The target is the DUF6848 domain-containing protein from Desulfovibrionaceae.

Target sequence: MADDTPTKATEYVELKHEFFDRFKDADVTFKFHFKRPSTPQVARVQKSVLKNAGQAFRNLIMETVKPEDKDALKTALDEYSGLASTFGGALMASCGFGDLGN

Starting binder, a nanobody, numbered sequentially along the chain: QVQLQESGGGLVQPGGSLRLSCAASGSIRGILTMGWYRQDPGKGRELVALITSLGFTDYAGSVKGRFTISRDNAKNTVYLEMSSLKPEDTAVYYCNALVLLRDLYVRHFWGQGTQVTVSS

Modelled complex:
């Protein structure tokens, strides 16, 4: 069957992070779904990172996460504040940041 | 993982000019900010100027109007044009970069420092 419409881009993409938590002596896995940041959201990260990179990334990922994932993400960030940079950095990379399109 | 190579420091008389450069190399996915801090002996590092990949800047009040930061994203290089230099600008100047690494961690890196001395 011929598809006479283009394949639509995925509105949300899954980002995953796994690490060993030495204080729990256990592997920890997080998966969350994020939509593409808008141009204004990217610009705000660029301005905010000059003052507080962690907060800039936290705001970005809380604004772009799939609503169904939002409470779980907040809980994860309260326990592992470093996930803000992990998921925020990965989200920016998934949108072409770091491959020099600025 | 990441190296910052600074150049351009030196001795200059009051009112003079210098241009600092800093090039980043290594396992880099992208660089969110680059810039310069400075430090007097026995004191902490203080901001001089920062620039983002989109060109947003932040300057210390004491250098506004005299220093200009710019960056060449293709070369991962930041420049500081310093003019109207004063004795109080004497310090070790450190390059800093906030880098997105290829493993997607985001970390600060520092150069080894370059001395700027302003004296008659």
């Amino acid at each position: 069957m011929a598809d006479d419409t283009p394949t639509k881009a995925t509105e949300y993409v899954e980002l995953k992070h796994e690490f060993f938590d030495r204080f729990k002596d256990a592997d920890v896995t997080f998966k969350f779904h994020f939509k593409r940041p808008s141009t204004p959201q990217v610009a705000r990260v660029q301005k905010s990172v000059l003052k507080n990179a962690g907060q800039a990334f936290r705001n970005l990922i809380m604004e772009t996460v799939k609503p169904e994932d939002k409470d779980a993400l907040k809980t994860a960030l309260d326990e592992y504040s470093g996930l803000a940079s992990t998921f925020g950095g990965a989200l920016m990379a998934s949108c072409g940041f770091g491959d020099l399109g600025n | 993982q990441v190296q910052l190579q600074e150049s351009g420091g030196g001795l200059v008389q009051p009112g003079g000019s210098l241009r600092l450069s800093c090039a980043a190399s290594g396992s880099i996915r992208g660089i969110l900010t680059m810039g310069w801090y400075r430090q007097d002996p026995g004191k902490g590092r203080e901001l001089v100027a920062l620039i983002t990949s989109l060109g947003f800047t932040d300057y210390a009040g004491s250098v506004k109007g005299r220093f200009t930061i710019s960056r060449d994203n293709a070369k991962n290089t930041v420049y500081l044009e310093m003019s109207s230099l004063k004795p109080e600008d004497t310090a070790v100047y450190y390059c800093n970069a906030l880098v997105l690494l290829r493993d997607l961690y985001v970390r600060h890196f520092w150069g080894q420092g370059t001395q700027v001395t302003v004296s008659s």

Every structure here is a computed model, and whether a swap helps, hurts or leaves binding unchanged was likewise judged by computation, not by experiment.

Problem: The first step concerns binder residue 108, in CDR3, the third of the loops a nanobody uses for recognition. The swap p.His108Tyr replaces an imidazole ring with a larger phenol. How does it compare with the baseline, the best design so far?

Solution: It ranks higher, so Tyr108 is carried into the baseline. His108 has no lasting contact with the target, while Tyr108 just reaches the target's Ala53. Elsewhere, the binder's Leu100 gains packing against the target's Ala93. Tyrosine's greater size may help it reach the surface, but so light a touch does not fully explain the gain.

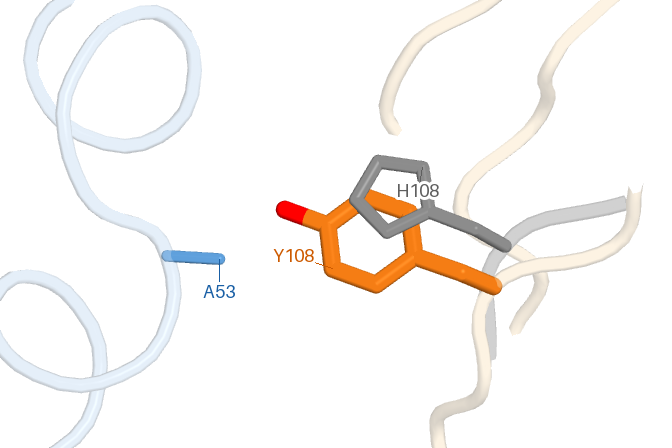
p.His108Tyr near the target's Ala53, with the old side chain in gray, the new one in orange and the target residue in blue. Here and below, any dashes link polar atoms that lie close in one sampled model; the text follows the consensus of the predictions, so the two can differ.

Problem: Position 53 lies in CDR2. What happens when p.Ser53Asp exchanges a small hydroxyl side chain for a negatively charged one?

Solution: The swap is predicted to be neutral, and the baseline keeps Ser53. Serine bonds to the target's Gln46 through both its backbone and its side chain. Aspartate keeps the side-chain hydrogen bond, loses the backbone one and packs on the target's Phe97. Binder residues Arg29 and Arg102 also pick up polar contacts with the target's Asp99. These gains and the loss may roughly cancel.

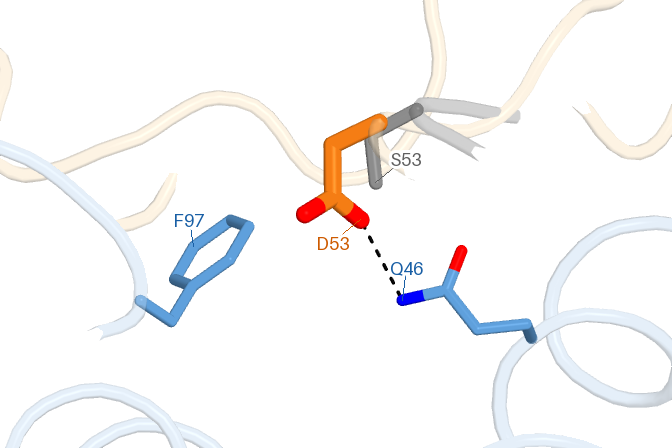
p.Ser53Asp beside the target's Gln46 and Phe97.

Problem: Back in CDR3, p.Leu100Asn puts a polar amide where the binder has a greasy side chain. Does the interface accept it?

Solution: The calculation strongly disfavors this swap, and Leu100 stays. In the baseline, Leu100 packs against the target's Gly89, Ala93 and Phe97. With asparagine, the model no longer settles on a dependable placement of the binder, so no new contacts can be read. A likely reason is that a polar amide is a poor substitute for leucine on a mostly nonpolar patch.

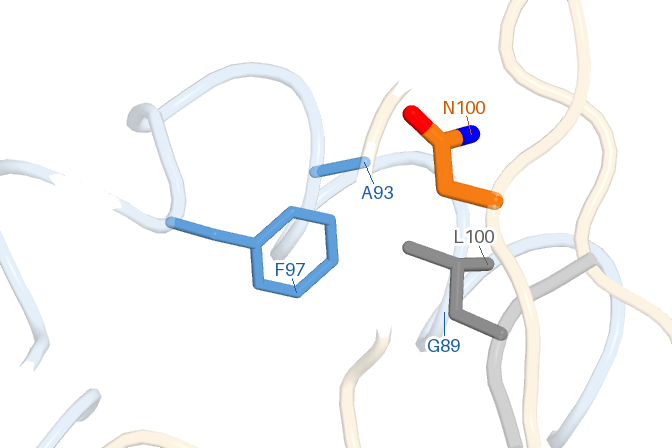
p.Leu100Asn with the target's Gly89, Ala93 and Phe97.

Problem: The same position can carry a long, positively charged chain instead. How does p.Leu100Lys fare against the unchanged baseline?

Solution: It ranks far lower, and the baseline does not move. The packing of Leu100 on the target's Gly89, Ala93 and Phe97 is again replaced by a model too uncertain to interpret. Lysine has length, but its charge probably sits badly against these nonpolar neighbors.

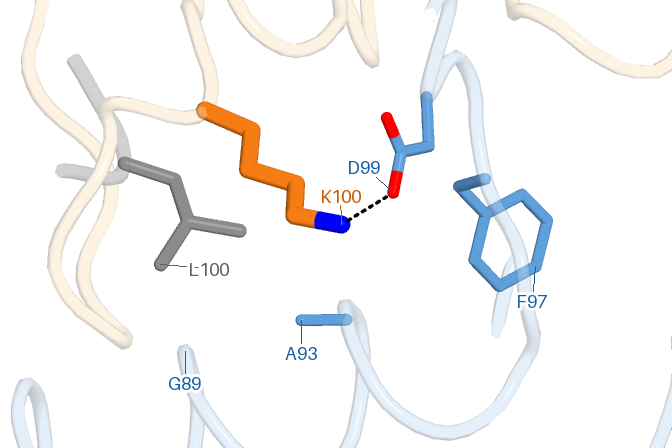
p.Leu100Lys with the target's Gly89, Ala93, Phe97 and Asp99.

Problem: Residue 32 belongs to CDR1. What does p.Leu32Arg do when it trades a compact hydrophobic side chain for a long cationic one?

Solution: This swap is predicted to weaken binding severely, so the baseline retains Leu32. That leucine packs among the target's Val49, Phe57 and Phe97. The arginine version yields no reliable arrangement at the interface. The inference is simple: a positive charge is costly to bury among hydrophobic side chains.

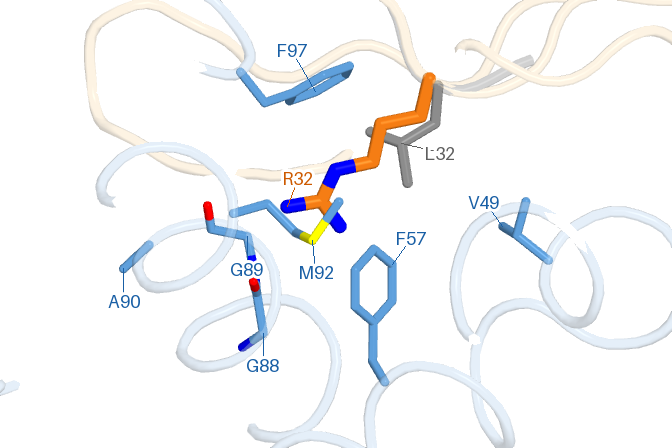
p.Leu32Arg, laid onto the earlier design's pose, near target residues including Val49, Phe57, Met92 and Phe97.

Problem: Glycine has no side chain beyond a hydrogen. At position 30 in CDR1, what follows from adding a branched, hydroxyl-bearing one through p.Gly30Thr?

Solution: The swap is expected to reduce affinity, though not as drastically as the steps at positions 100 and 32, and Gly30 remains. Glycine lightly touches the target's Phe97, Gly98 and Asn102. Once threonine is in place, the predicted position of the binder can't be trusted. The added bulk may crowd a loop that sits close to the target.

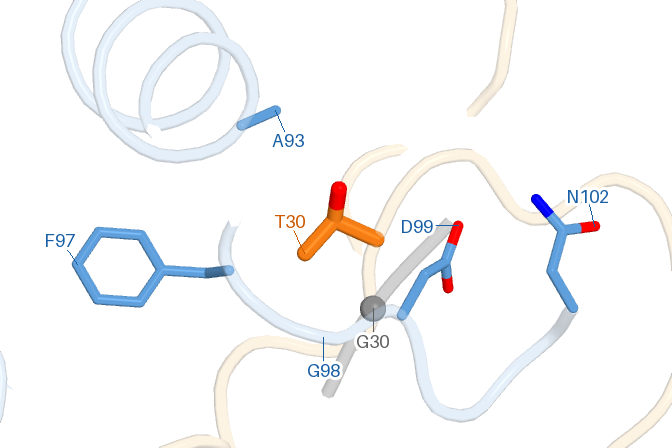
p.Gly30Thr near the target's Ala93, Phe97, Gly98, Asp99 and Asn102.

Problem: Next to that glycine, p.Arg29Phe removes a positive charge from CDR1 and supplies an aromatic ring. Is the exchange favorable?

Solution: The calculation disfavors it, by a plain margin rather than a large one, and Arg29 is kept. The arginine makes only light contact with the target's Ala93, Gly98, Asp99 and Asn102. The phenylalanine version has no well-determined binding arrangement. Losing a positive charge near the acidic Asp99 is a plausible cost.

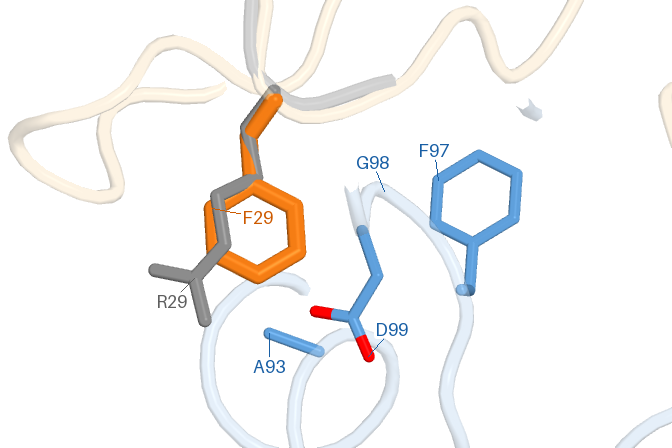
p.Arg29Phe, laid onto the earlier design's pose, near the target's Ala93, Phe97, Gly98 and Asp99.

Problem: At CDR1 residue 31, p.Ile31His swaps a branched aliphatic chain for a polar ring. Where does that leave the design?

Solution: Far below the baseline in rank, so Ile31 stays. Ile31 has only a slight contact with the target's Phe97, and the histidine variant gives no placement firm enough to analyze. Histidine's polarity may be unwelcome here, but the loss of one faint contact doesn't account for so large a drop.

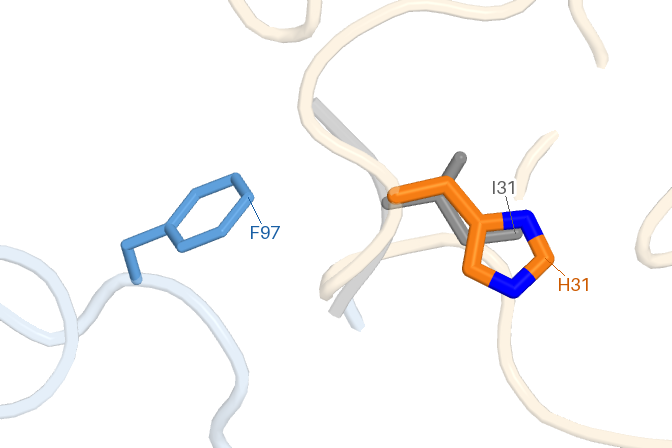
p.Ile31His, laid onto the earlier design's pose, near the target's Phe97.

Problem: Position 32 returns, this time with one hydrophobic side chain replacing another. What does p.Leu32Phe change by introducing a flat aromatic ring?

Solution: The swap is predicted to be strongly beneficial, and Phe32 joins Tyr108 in the baseline. Leu32 packs on the target's Val49, Phe57 and Phe97; Phe32 keeps both phenylalanines and trades Val49 for Met92. Arg29 and Arg102 of the binder also engage the target's Asp99. A larger, nonpolar aromatic side chain probably fills this hydrophobic site better.

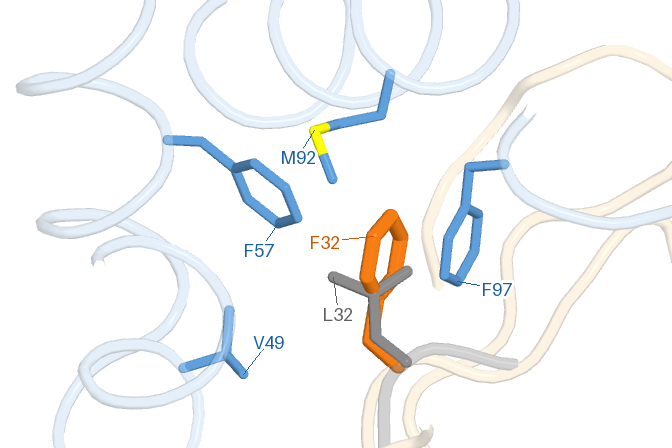
p.Leu32Phe among the target's Val49, Phe57, Met92 and Phe97.

Problem: Residue 98 sits near the start of CDR3. Does p.Leu98Met, which substitutes a more flexible hydrophobic chain, preserve the new baseline's binding?

Solution: It does not: the variant ranks far lower, and Leu98 is retained. The leucine's light contact with the target's Ala53 and Phe57 disappears. Phe32 leaves the target's Phe57 for Gln46 and Val49, while Arg29 loses its side-chain hydrogen bond to the backbone of the target's Ala93 and its packing on Asp99. Methionine's different shape may disturb the neighboring loops, since its hydrophobicity is similar.

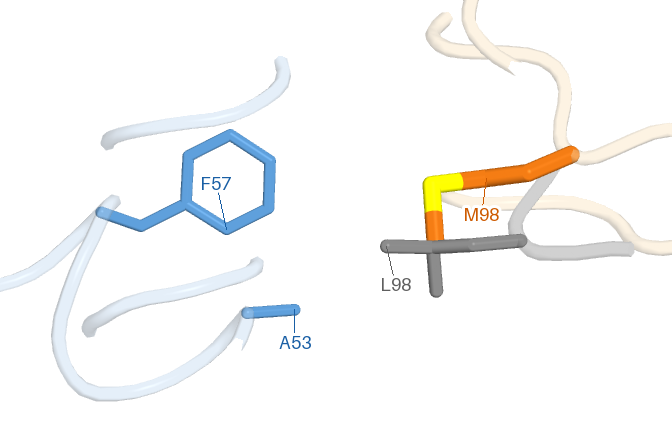
p.Leu98Met near the target's Ala53 and Phe57.

Problem: What if position 98 receives a bulky aromatic group instead, through p.Leu98Phe?

Solution: The calculation strongly disfavors this version too, and the baseline is unchanged. Locally the contacts look better, because Phe98 packs firmly on the target's Ala53 and Phe57, which Leu98 only grazes. Yet Arg29 loses its bonds to the target's Ala93 and Asp99. The larger ring may gain its own contact at the expense of the fit elsewhere.

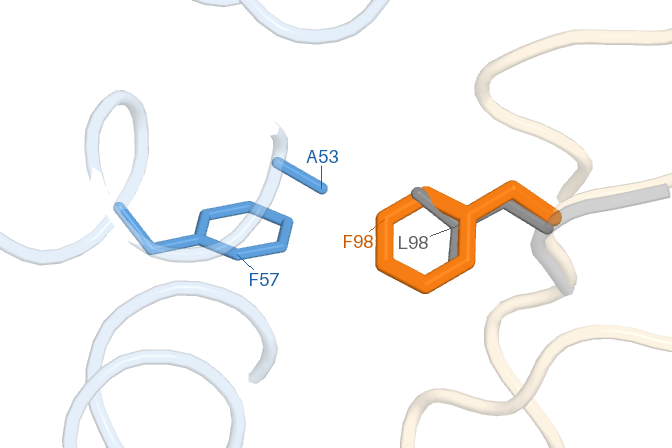
p.Leu98Phe near the target's Ala53 and Phe57.

Problem: An aromatic ring can also be tried at CDR1 residue 31. How does p.Ile31Phe perform beside the Phe32 already in the baseline?

Solution: It is predicted to be highly deleterious, so Ile31 remains. The faint contact with the target's Phe97 is lost and the whole binder shifts. Phe32 now packs on the target's Gln46 and Val49, and Arg29 gives up its bonds to Ala93 and Asp99. Phenylalanine's extra bulk may not fit at this position.

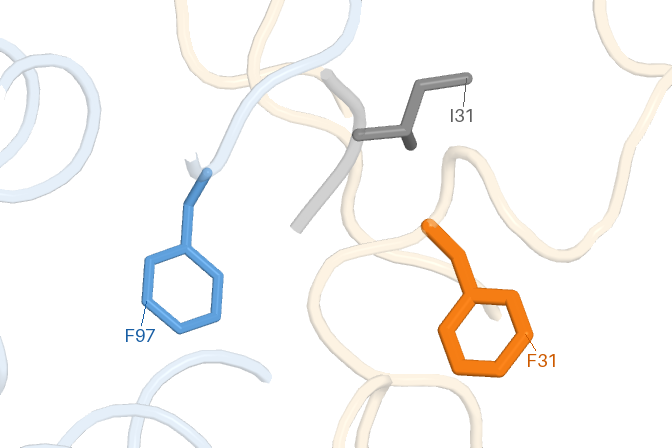
p.Ile31Phe near the target's Phe97.

Problem: Valine is hydrophobic like leucine, but shorter. Can p.Leu98Val stand in at position 98?

Solution: Binding is predicted to weaken greatly, and Leu98 holds its place. Instead of lightly touching the target's Ala53 and Phe57, Val98 packs on Val49 and Leu50 in a shifted pose. Phe32 moves toward the target's Val45 and Gln46, and the bonds from Arg29 to Ala93 and Asp99 vanish. The shorter side chain perhaps leaves space that the binder moves to fill.

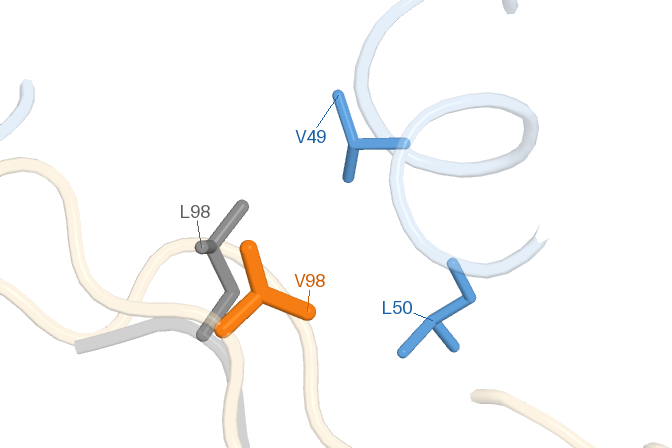
p.Leu98Val near the target's Val49 and Leu50, with the old binder laid onto the new pose.

Problem: With Phe32 in the baseline, p.Phe32His keeps a ring at that position but makes it polar. Is a ring enough?

Solution: Apparently not, since the variant ranks far lower and Phe32 is kept. The phenylalanine packs on the target's Phe57, Met92 and Phe97, whereas the histidine version has no clear predicted placement. Polarity is the likely problem in such a hydrophobic setting.

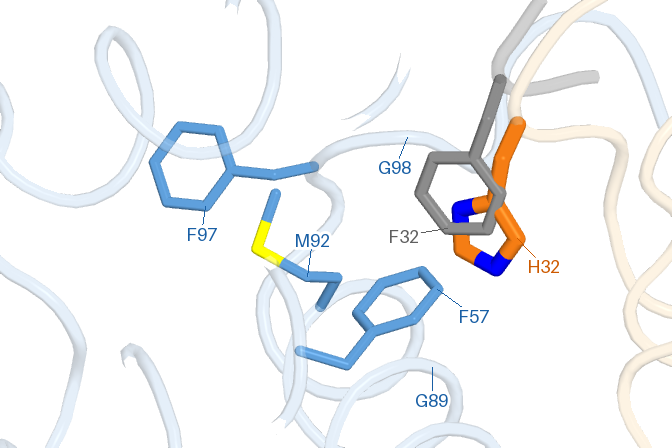
p.Phe32His with target residues including Phe57, Met92 and Phe97.

Problem: A milder change at the same position, p.Phe32Tyr, adds only a hydroxyl group. What does that addition do?

Solution: It is expected to reduce affinity sharply, leaving the baseline as it was. Tyr32 still packs on the target's Phe57 and gains a side-chain hydrogen bond to the backbone of Gly89, but it gives up Met92 and Phe97. Arg29 also loses its bonds to the target's Ala93 and Asp99. The polar hydroxyl seems to cost more than its new bond returns.

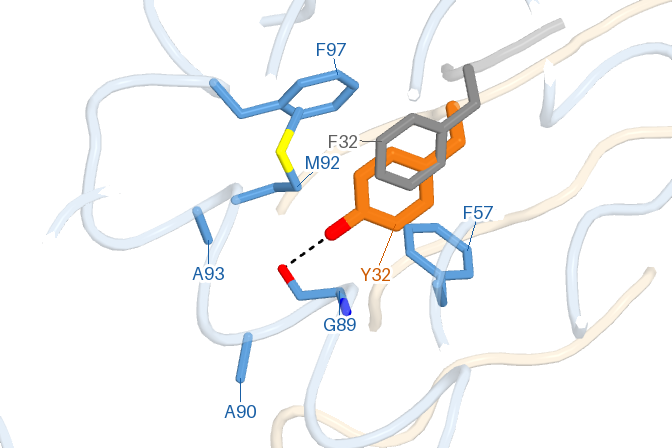
p.Phe32Tyr with target residues including Phe57, Gly89, Met92 and Phe97.

Problem: In CDR2, p.Thr52Val keeps nearly the same shape but replaces a hydroxyl with a methyl group. Does the binder tolerate this?

Solution: The calculation disfavors it by a wide margin, and Thr52 stays. Thr52 hydrogen-bonds to the target's Gln46 and packs on Gln46 and Leu50. Val52 has no lasting target contact, the pose shifts, and polar contacts from Arg29 and Arg102 to the target's Asp99 are lost. Valine's side chain cannot hydrogen-bond, which probably matters beside Gln46.

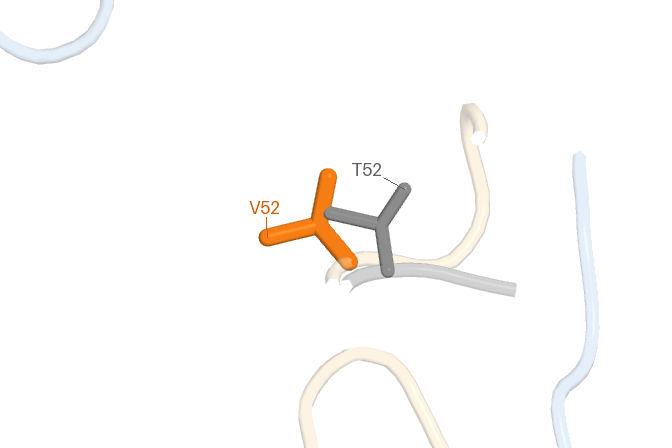
p.Thr52Val, with the old binder laid onto the new pose and no target residue close enough to be drawn.

Problem: The complementary test is p.Thr52Ser, which keeps the hydroxyl and drops the methyl. What is the result?

Solution: This swap is favored by the calculation, and Ser52 enters the baseline alongside Tyr108 and Phe32. Ser52 preserves the hydrogen bond and packing on the target's Gln46. It loses contact with Leu50, which the binder's Thr33 now picks up. Contacts from Arg29 and Arg102 to the target's Asp99 fall away, so the contact changes alone don't explain the gain. A smaller side chain may simply fit better.

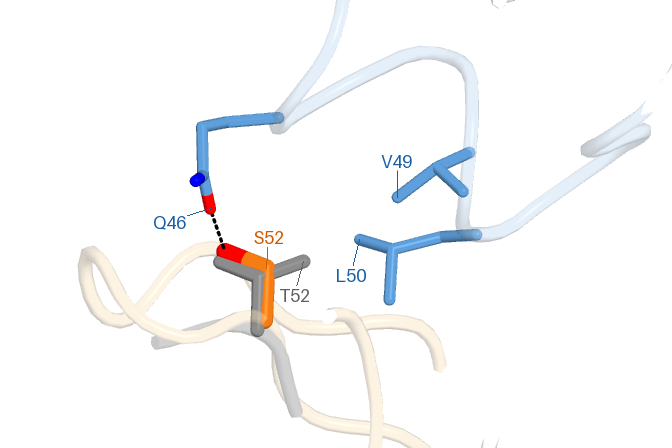
p.Thr52Ser near the target's Gln46, Val49 and Leu50.

Problem: Tyrosine 105 is in CDR3. What happens when p.Tyr105Glu replaces its aromatic ring with an acidic chain?

Solution: The variant ranks about level with the baseline, which keeps Tyr105. Tyrosine packs on the target's His17; glutamate makes no steady contact. That contact therefore seems to contribute little to the predicted binding.

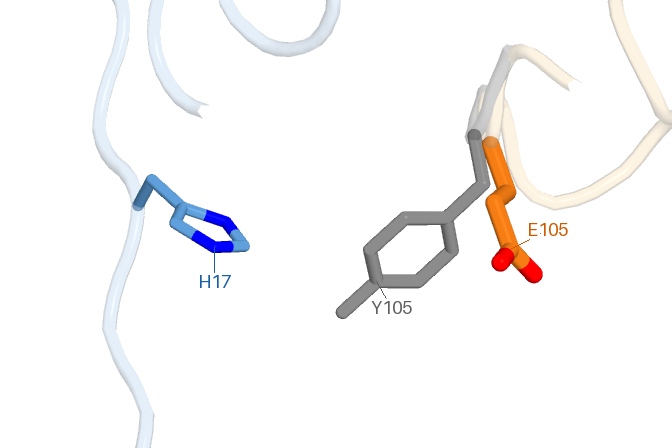
p.Tyr105Glu near the target's His17.

Problem: Position 52 now holds serine. How does p.Ser52Leu, a larger and wholly nonpolar replacement, compare?

Solution: It ranks far lower, and Ser52 is retained. The hydrogen bond and packing on the target's Gln46 give way to a model with no dependable interface. As with valine, leucine's side chain cannot hydrogen-bond, and its bulk may add to the difficulty.

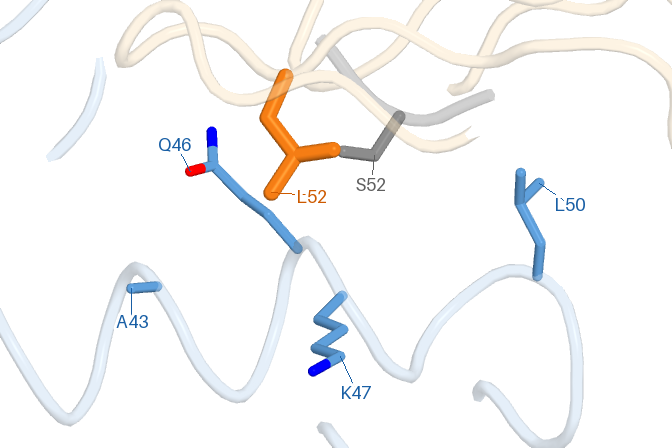
p.Ser52Leu near the target's Ala43, Gln46, Lys47 and Leu50.

The overall best design is the baseline carrying p.His108Tyr, p.Leu32Phe and p.Thr52Ser, and it ranks far above the starting binder: QVQLQESGGGLVQPGGSLRLSCAASGSIRGIFTMGWYRQDPGKGRELVALISSLGFTDYAGSVKGRFTISRDNAKNTVYLEMSSLKPEDTAVYYCNALVLLRDLYVRYFWGQGTQVTVSS

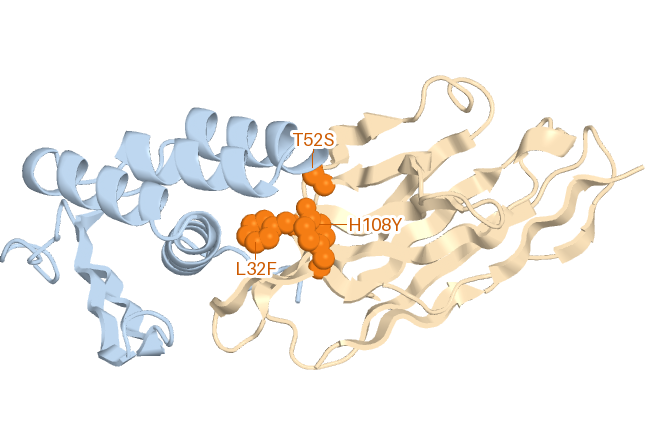
The whole final complex, with the target in pale blue, the binder in pale orange and the side chains that differ from the start as orange spheres.

Problem: What, then, does this target want from a binder?

Solution: The predictions favor a nonpolar aromatic side chain at position 32, against the target's Phe57, Met92 and Phe97. Phenylalanine outranks leucine there, while arginine, histidine and tyrosine all fall far behind. Position 100 favors leucine on the target's Gly89 and Phe97; the polar and charged replacements tried are best avoided. Position 98 favors leucine specifically, since methionine, phenylalanine and valine all fail despite being hydrophobic.

Position 52 calls for a small side chain with a hydroxyl to bond the target's Gln46: serine is preferred to threonine, and valine and leucine are disfavored. In CDR1, the predictions favor keeping Gly30, Ile31 and Arg29, whose positive charge pairs with the target's Asp99 in the final model. Tyrosine helps at 108 for reasons that remain unclear, while 53 and 105 tolerate the acidic swaps tried.

Other contacts, such as Asp58 of the binder with the target's Lys51, look sensible by charge but were never varied, so their importance is open.